Client: How does a nanobody grip a largely helical surface where leucines sit among glutamates and arginines? It has to cover greasy side chains while accommodating both kinds of charge. My target is a histidine kinase/HSP90-like ATPase domain-containing protein from Streptomyces.

The target sequence is: MLLRTEFDAGGLPLLRSLVEEVGLRTGLAGAVRGALVQAVAEIAADAVEHGSGAGTVGIRSLDGALCCEVTEHGPGATAERSAGLGPRLAEALVTAPGAGGGRVRVHGTARGTSTTLSVPLPASATAPPATAPPAR

The starting nanobody is: EVQLVESGGGLVKPGGSLRLSCAASGFTVGSGVMAWFRQAPGKEREFVSAIGKSGSTYYADSVKGRFTISRDNAKNSLYLQMNSLRAEDTAVYYCAAYMVSASRPAKKYWGQGTLVTVSS

Computed backbone of the complex, before any changes:
């Protein structure tokens, strides 16, 4: 887990800055990093406006991808909420040309709604190329 | 050890200005995300402003246009210029630093806070 942070409406700007920093530290190219930051921001804003008003972002590196999970806290999986555009906008952003072939998935749980998105990480230029197999 | 020390708080009348400083040690100010938070009596700590490694700045809606975050890498210090102060800005102001890496959990560090009182 590279980052775990809570957010609410007032904290959305900080969330953007932290996601950008993780993207910088993990070596995302500018276009991929920008797409990720905006996609997470759209999902989080959706949780604030159309969900419980708060949530948690977790970011980890897994299988050559940077994976972000946005969990909103609220009523269980049976709770009704308006159809937000955040996950659709996030998917459009991370699947756009130049964004590296990211993906978005939304699912309900007993504790709220979880949206997972991922973007590919670049092959590390700092890894010893002759002796370091790809991460798997 | 990371240490953050805030200064520059005080009593000021509505419409006045103050400049807060945060001196860092054990952390290079230009190397990560730094932020200002505040906590009014009886309220939860809330985000005020942040500056990222790239120099990008972020503000809570309640302070946009009135507050300006900046840093001085040579002095290893973070600043908050607060203009057009209102009674609602009365709070203890905290400096925060986020140490983010590619391989281990991010760490958050807090200063001890400096009190800003806006009162007629």
């Amino acid at each position: 887990m590279l980052l775990r942070t809570e957010f609410d409406a007032g904290g959305l700007p900080l969330l953007r800055s932290l996601v950008e920093e993780v993207g910088l530290r993990t070596g995302l190219a500018g276009a991929v990093r920008g797409a990720l930051v905006q996609a997470v921001a759209e999902i989080a804003a959706d949780a604030v406006e159309h969900g419980s008003g708060a949530g948690t972002v977790g970011i980890r590196s897994l299988d050559g991808a940077l994976c972000c999970e946005v969990t909103e806290h609220g009523p269980g999986a049976t709770a009704e909420r308006s159809a937000g555009l955040g996950p659709r906008l996030a998917e459009a952003l991370v699947t756009a040309p130049g964004a590296g072939g990211g993906r978005v998935r939304v699912h309900g749980t007993a504790r709220g709604t979880s949206t997972t998105l991922s973007v590919p990480l670049p092959a590390s230029a700092t890894a010893p190329p002759a002796t370091a197999p790809p991460a798997r | 050890e990371v240490q953050l020390v805030e200064s520059g708080g005080g009593l000021v009348k509505p419409g006045g200005s103050l400049r807060l400083s945060c001196a860092a040690s054990g952390f290079t100010v230009g190397s990560g995300v730094m932020a200002w938070f505040r906590q009014a009596p009886g309220k939860e700590r809330e985000f005020v402003s942040a500056i990222g490694k790239s120099g990008s700045t972020y503000y809570a809606d309640s302070v946009k246009g009135r507050f300006t975050i900046s840093r001085d890498n040579a002095k290893n210090s973070l600043y908050l210029q607060m203009n057009s102060l209102r009674a609602e800005d009365t709070a203890v102001y905290y400096c925060a630093a986020y140490m983010v890496s590619a391989s281990r959990p991010a760490k958050k560090y807090w200063g001890q806070g400096t009190l800003v009182t806006v009162s007629s």

Consultant: Both the structures and the changes in binding come from computation, with no laboratory measurement behind them. Each mutant is compared with the parent, meaning the best design so far. Mutations are always in the binder, and numbering runs sequentially along each chain.

Client: I'd welcome your opinion on whether S54R pushes affinity up or down.

Consultant: Far down, by prediction. S54, in the binder's CDR2 loop, only grazes target E20, and with arginine no reliable binding arrangement emerges. Target R33 lies nearby, so the added positive charge may be unwelcome.

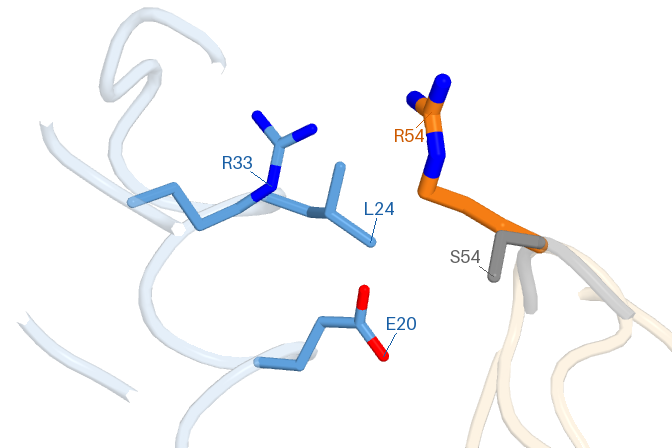
S54R is overlaid on the parent's pose, with the old side chain gray, the new one orange, and target E20, L24 and R33 blue. Here and below, any dashes link polar atoms that lie close in one sampled model; the text follows the consensus of the predictions, so the two can differ.

Client: Say what S54K does to the interaction.

Consultant: It loosens the predicted interaction greatly. Serine's light touch on target E20 gives way to an uncertain placement of the whole binder. Lysine and arginine share both length and charge, so either could be responsible.

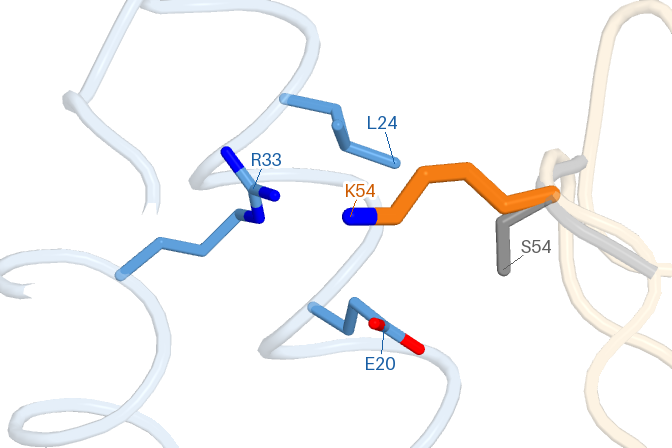
S54K is overlaid on the parent's pose beside target E20, L24 and R33.

Client: Does V100E weaken the interaction?

Consultant: Yes, severely, in the model. V100 in CDR3 rests against target E21 and V22, and has a backbone hydrogen bond to R25. The mutant has no dependable pose, plausibly because it puts a carboxylate in a packed spot beside another glutamate.

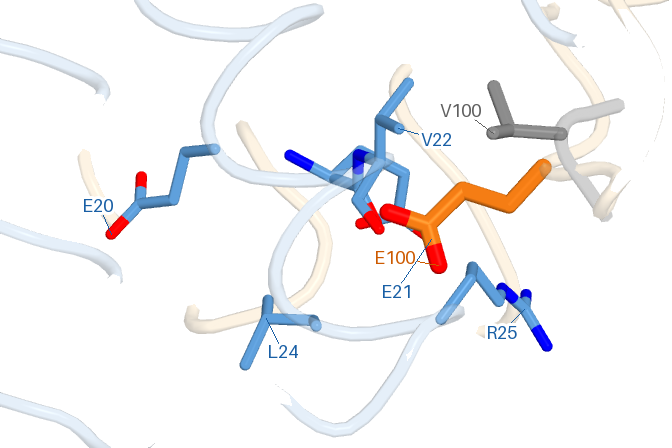
V100E is overlaid on the parent's pose among target E20, E21, V22, L24 and R25.

Client: State how P105M alters the interaction.

Consultant: The predicted interaction is diminished. P105 in CDR3 hardly meets target M1 and L2, so its contacts don't explain why the mutant's docking becomes uncertain. Proline's rigid ring may help shape the loop.

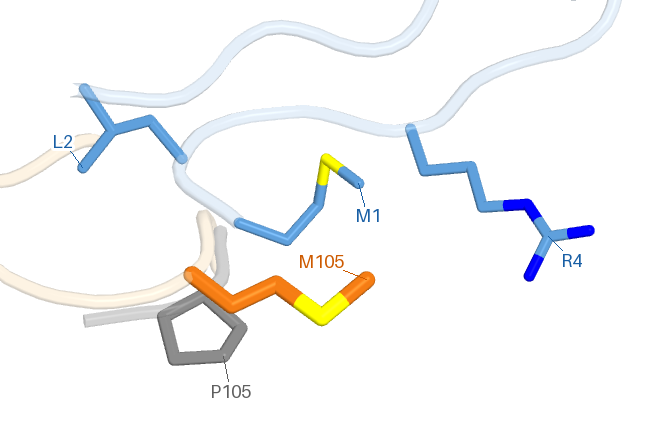
P105M appears with target M1, L2 and R4.

Client: Would you expect S56H to push affinity up or down?

Consultant: Up, by prediction, and this mutant becomes the parent. Serine at this CDR2 position scarcely reaches target E20, whereas histidine hydrogen-bonds to it. The longer side chain probably brings a donor within range of the carboxylate.

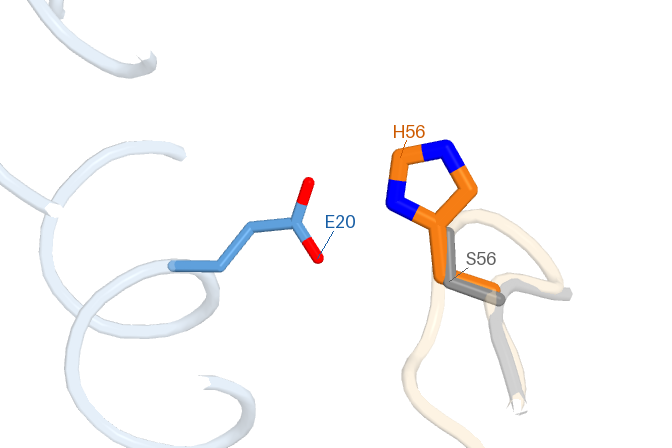
S56H is shown beside target E20.

Client: Tell me what V100Y does to the interaction.

Consultant: It loosens the modelled interaction sharply. Valine nestles against target E21, V22 and R25, while tyrosine leaves no credible complex. Taken with the glutamate result, this suggests a space suited to a compact, nonpolar side chain.

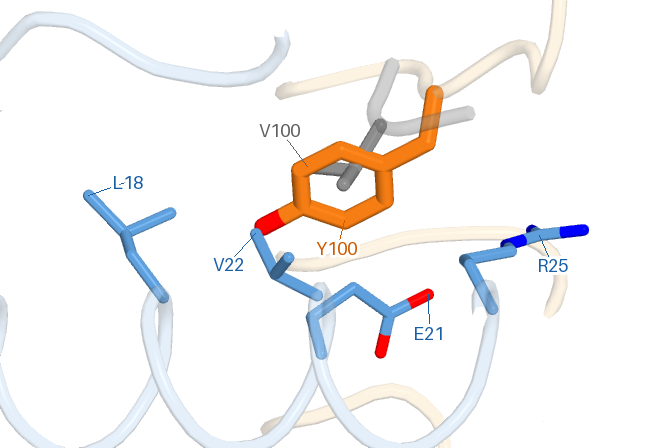
V100Y is overlaid on the parent's pose near target L18, E21, V22 and R25.

Client: Does S31D weaken binding?

Consultant: No, predicted binding tightens, so S31D joins S56H in the parent. This CDR1 position keeps its backbone hydrogen bond to target R25, and binder K53 gains one to target E21. Aspartate may complement the arginine's charge, although no salt bridge appears.

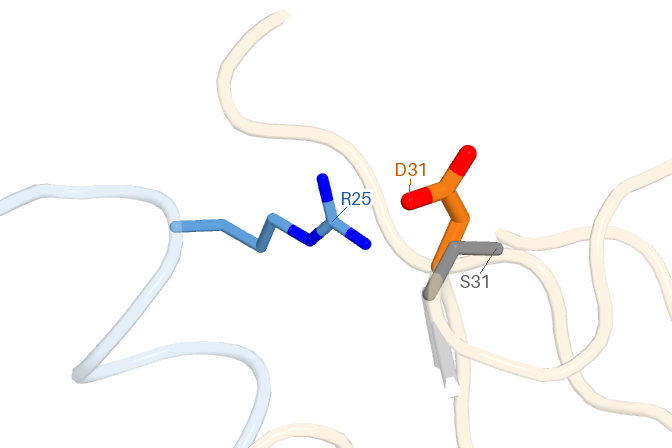
S31D is shown beside target R25.

Client: How does Y58K alter the interaction?

Consultant: The computed interaction is greatly diminished. Y58 in CDR2 lies against target P13, R16 and S17 and hydrogen-bonds to E20. Lysine keeps only the P13 contact, presumably because a flexible chain cannot replace a broad ring tipped with a hydroxyl.

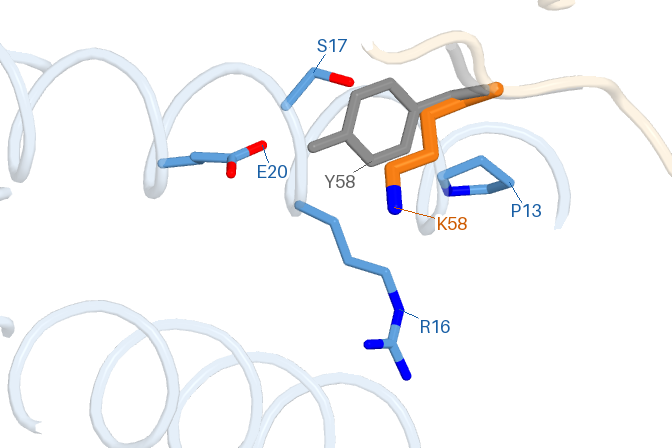
Y58K appears with target P13, R16, S17 and E20.

Client: In your opinion, does R104K move affinity up or down?

Consultant: Neither direction, the prediction suggests, so the parent stays. Either residue at this CDR3 position just brushes target M1 and L2. Binder A106 picks up contact with target L3, without evident benefit.

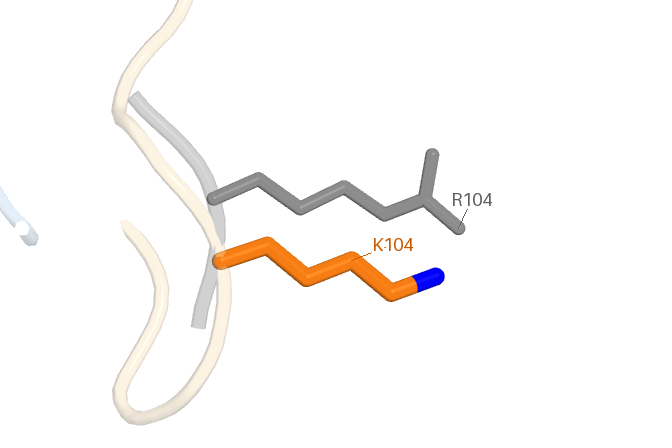
R104K is shown with no target residue close enough to draw.

Client: Say what S54M does to the interaction.

Consultant: Nothing notable; the modelled interaction holds, and serine is retained. Methionine settles against target L24, which serine only skims, but binder K53 loses its backbone hydrogen bond to target E21. Since a long neutral chain is tolerated, charge seems the likelier trouble with arginine and lysine, though their parent is different.

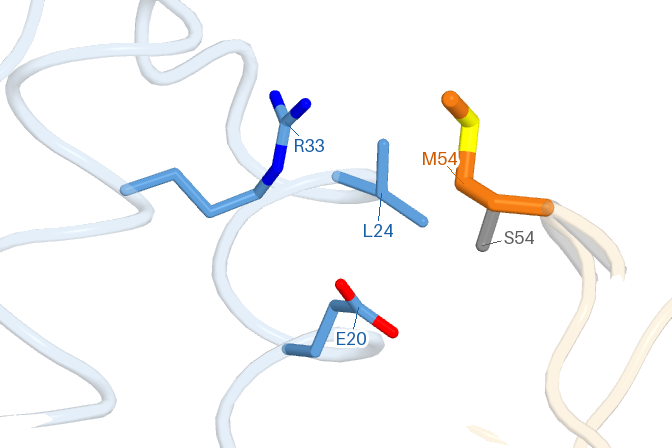
S54M appears with target E20, L24 and R33.

Client: Does Y58M weaken the interaction?

Consultant: Yes, the predicted loss is large. Tyrosine's contacts with target P13, R16, S17 and E20 give way to an unreliable pose. Hydrophobicity alone is apparently insufficient, as methionine, like lysine, lacks both ring and hydroxyl.

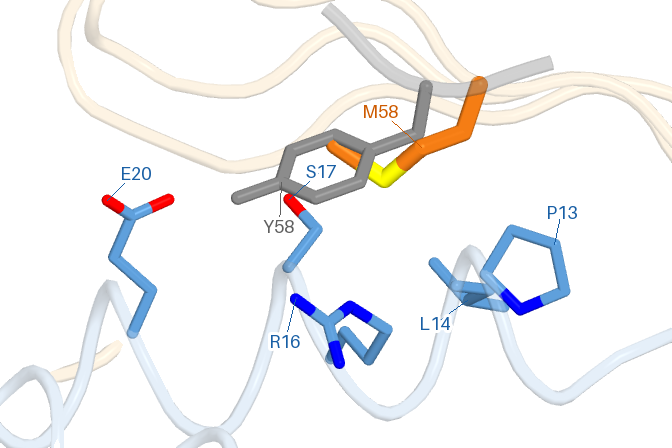
Y58M appears with target P13, L14, R16, S17 and E20.

Client: State how Y98F alters the interaction.

Consultant: It is much diminished in the model. Y98 in CDR3 presses on target L14 and L18, and with phenylalanine the binder cannot be placed with confidence. Only the hydroxyl is removed, and the leucine contacts don't explain why it should matter so much.

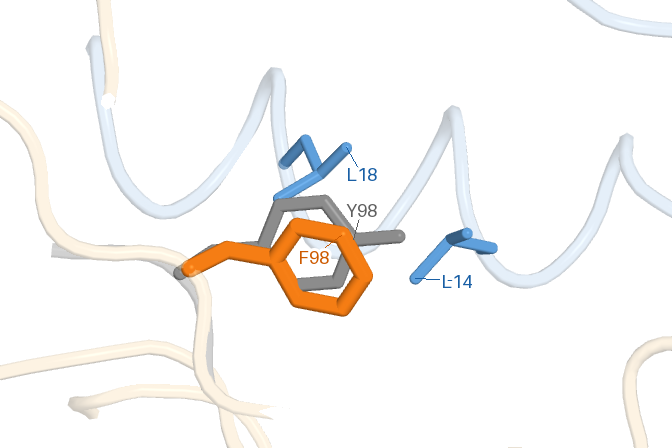
Y98F is overlaid on the parent's pose beside target L14 and L18.

Client: Which way does Y59W push affinity?

Consultant: Neither way, as computed, and it isn't carried forward. Both rings at this CDR2 position barely reach target P13. Binder H56 loses its hydrogen bond to target E20 at no clear cost, so that bond may not be histidine's whole contribution.

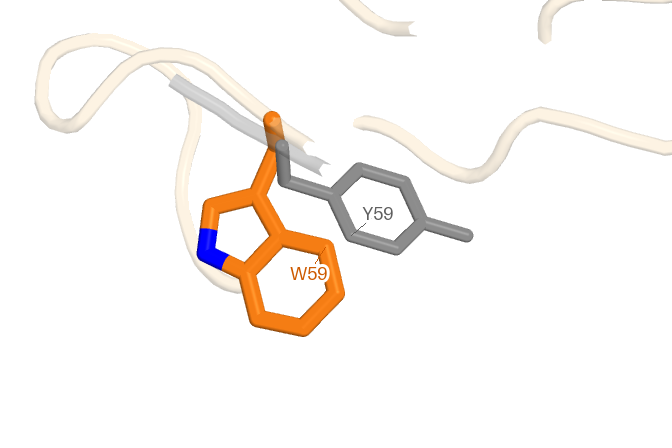
Y59W is shown with no target residue near enough to include.

Client: What does G32A do to the interaction?

Consultant: Very little; predicted binding holds, and the parent is unchanged. Glycine in CDR1 lightly touches target E21 and R25, and alanine only R25. Binder V33 stops resting on target S17, but the extra methyl seems tolerated.

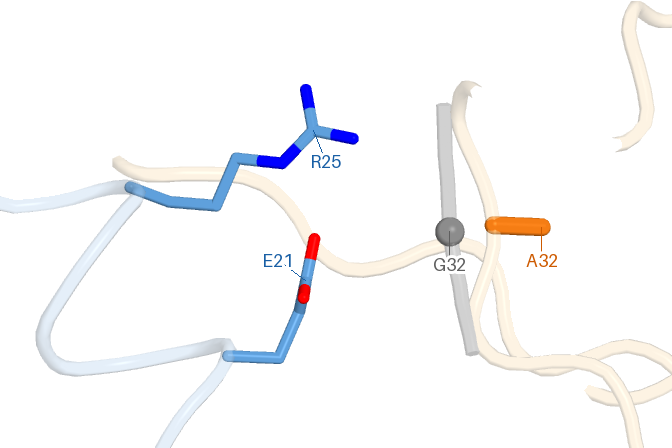
G32A appears with target E21 and R25.

Client: Does R104Y weaken the interaction?

Consultant: Yes, it is expected to. Arginine's faint contact with target M1 and L2 is exchanged for tyrosine lying against P133, in the target's C-terminal tail. Because lysine is tolerated, this position may prefer a flexible, positive side chain, though the contacts don't establish that.

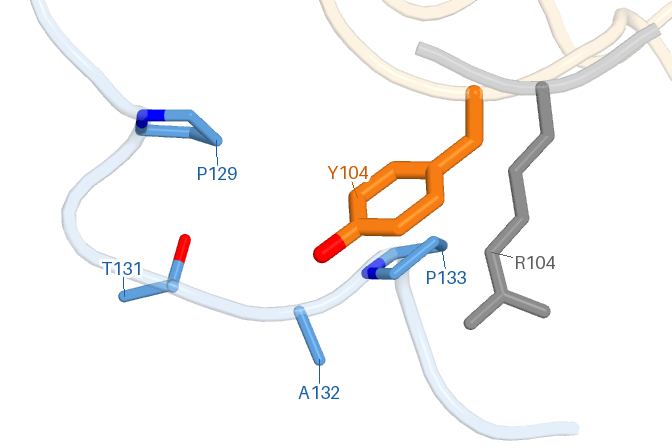
R104Y appears with target P129, T131, A132 and P133.

Client: Describe how Y98N alters the interaction.

Consultant: The predicted interaction is heavily diminished, with no trustworthy pose. Asparagine is probably too small and polar to cover target L14 and L18. Alongside phenylalanine, it suggests that neither a ring nor a polar group alone can stand in for tyrosine.

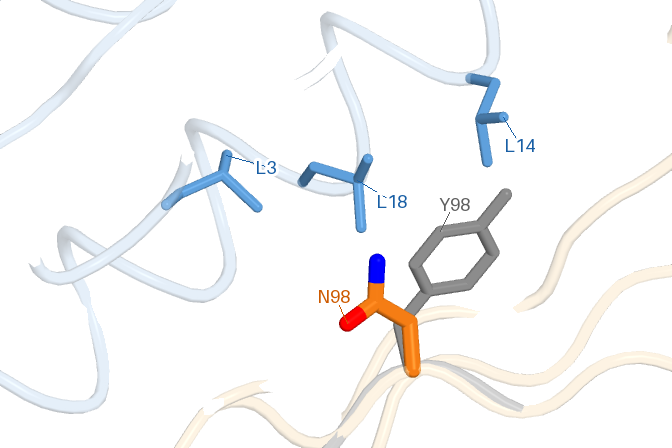
Y98N is overlaid on the parent's pose near target L3, L14 and L18.

Client: I'd welcome your view on whether A102G sends affinity up or down.

Consultant: Steeply down, in the prediction. A102 in CDR3 fits against target R25 and T26, whereas glycine only grazes those two and L2. Removing the methyl likely costs packing and may also make the loop floppier.

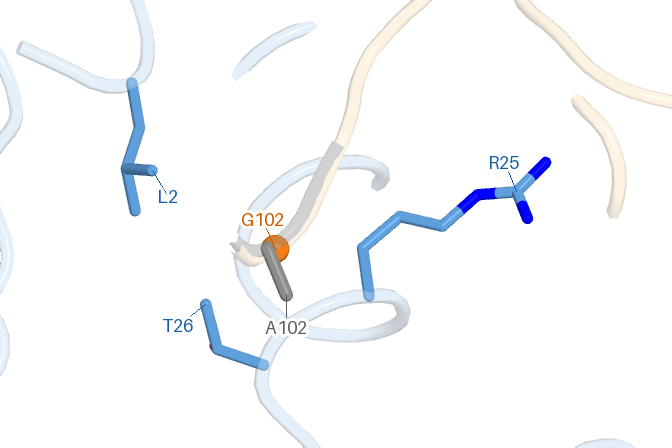
A102G appears with target L2, R25 and T26.

Client: Say what K53S does to the interaction.

Consultant: It tightens the modelled interaction and is kept. Lysine in CDR2 holds a positive charge close to target R25. Serine removes that charge, preserves the backbone hydrogen bond to target E21 and adds another through its side chain. These gains appear to outweigh the loss of binder V100's backbone hydrogen bond to target R25.

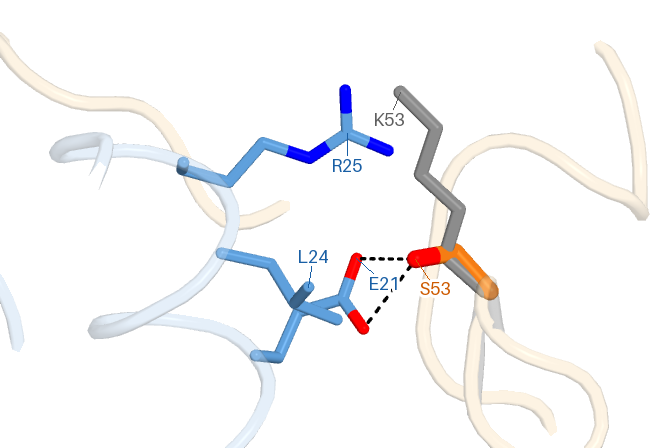
K53S appears with target E21, L24 and R25.

Client: Which design ranks highest overall?

Consultant: S31D/K53S/S56H, which is predicted to bind far better than the start and has a confidently modelled interface.

Its sequence is: EVQLVESGGGLVKPGGSLRLSCAASGFTVGDGVMAWFRQAPGKEREFVSAIGSSGHTYYADSVKGRFTISRDNAKNSLYLQMNSLRAEDTAVYYCAAYMVSASRPAKKYWGQGTLVTVSS

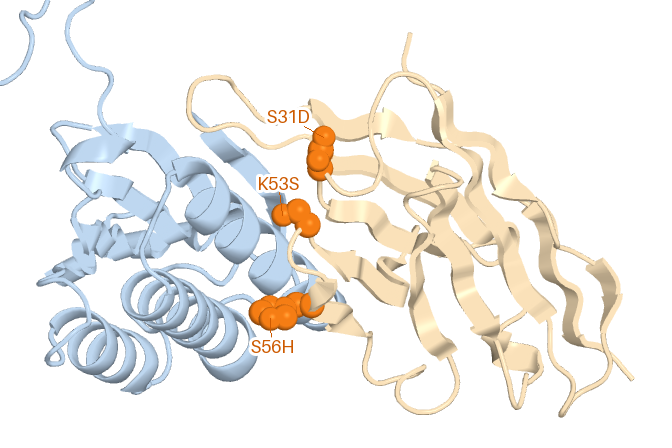
The whole complex shows the target in pale blue and the binder in pale orange, with the S31D/K53S/S56H side chains as orange spheres.

Client: So what does this target want from a binder?

Consultant: The predictions favor closely fitted packing with polar partners alongside. Framework F37 and F47 cover target L14, V33 meets target S17, L18 and E21, and A106 pairs backbone to backbone with target L2. They favor tyrosine at binder 58, spanning target P13 to E20, and at 98, over the leucines. Small nonpolar side chains fare best near target R25 and T26: valine at 100 and alanine at 102.

Around the target's charges, they favor hydrogen-bonding side chains, H56 for target E20 and S53 for target E21, plus an acidic D31 near target R25. They disfavor positive charge at binder 53 or 54, bulk or negative charge at 100, glycine at 102, tyrosine at 104 and methionine in place of P105. Replacing Y58 or Y98 is costly in every case modelled, even when the change looks conservative.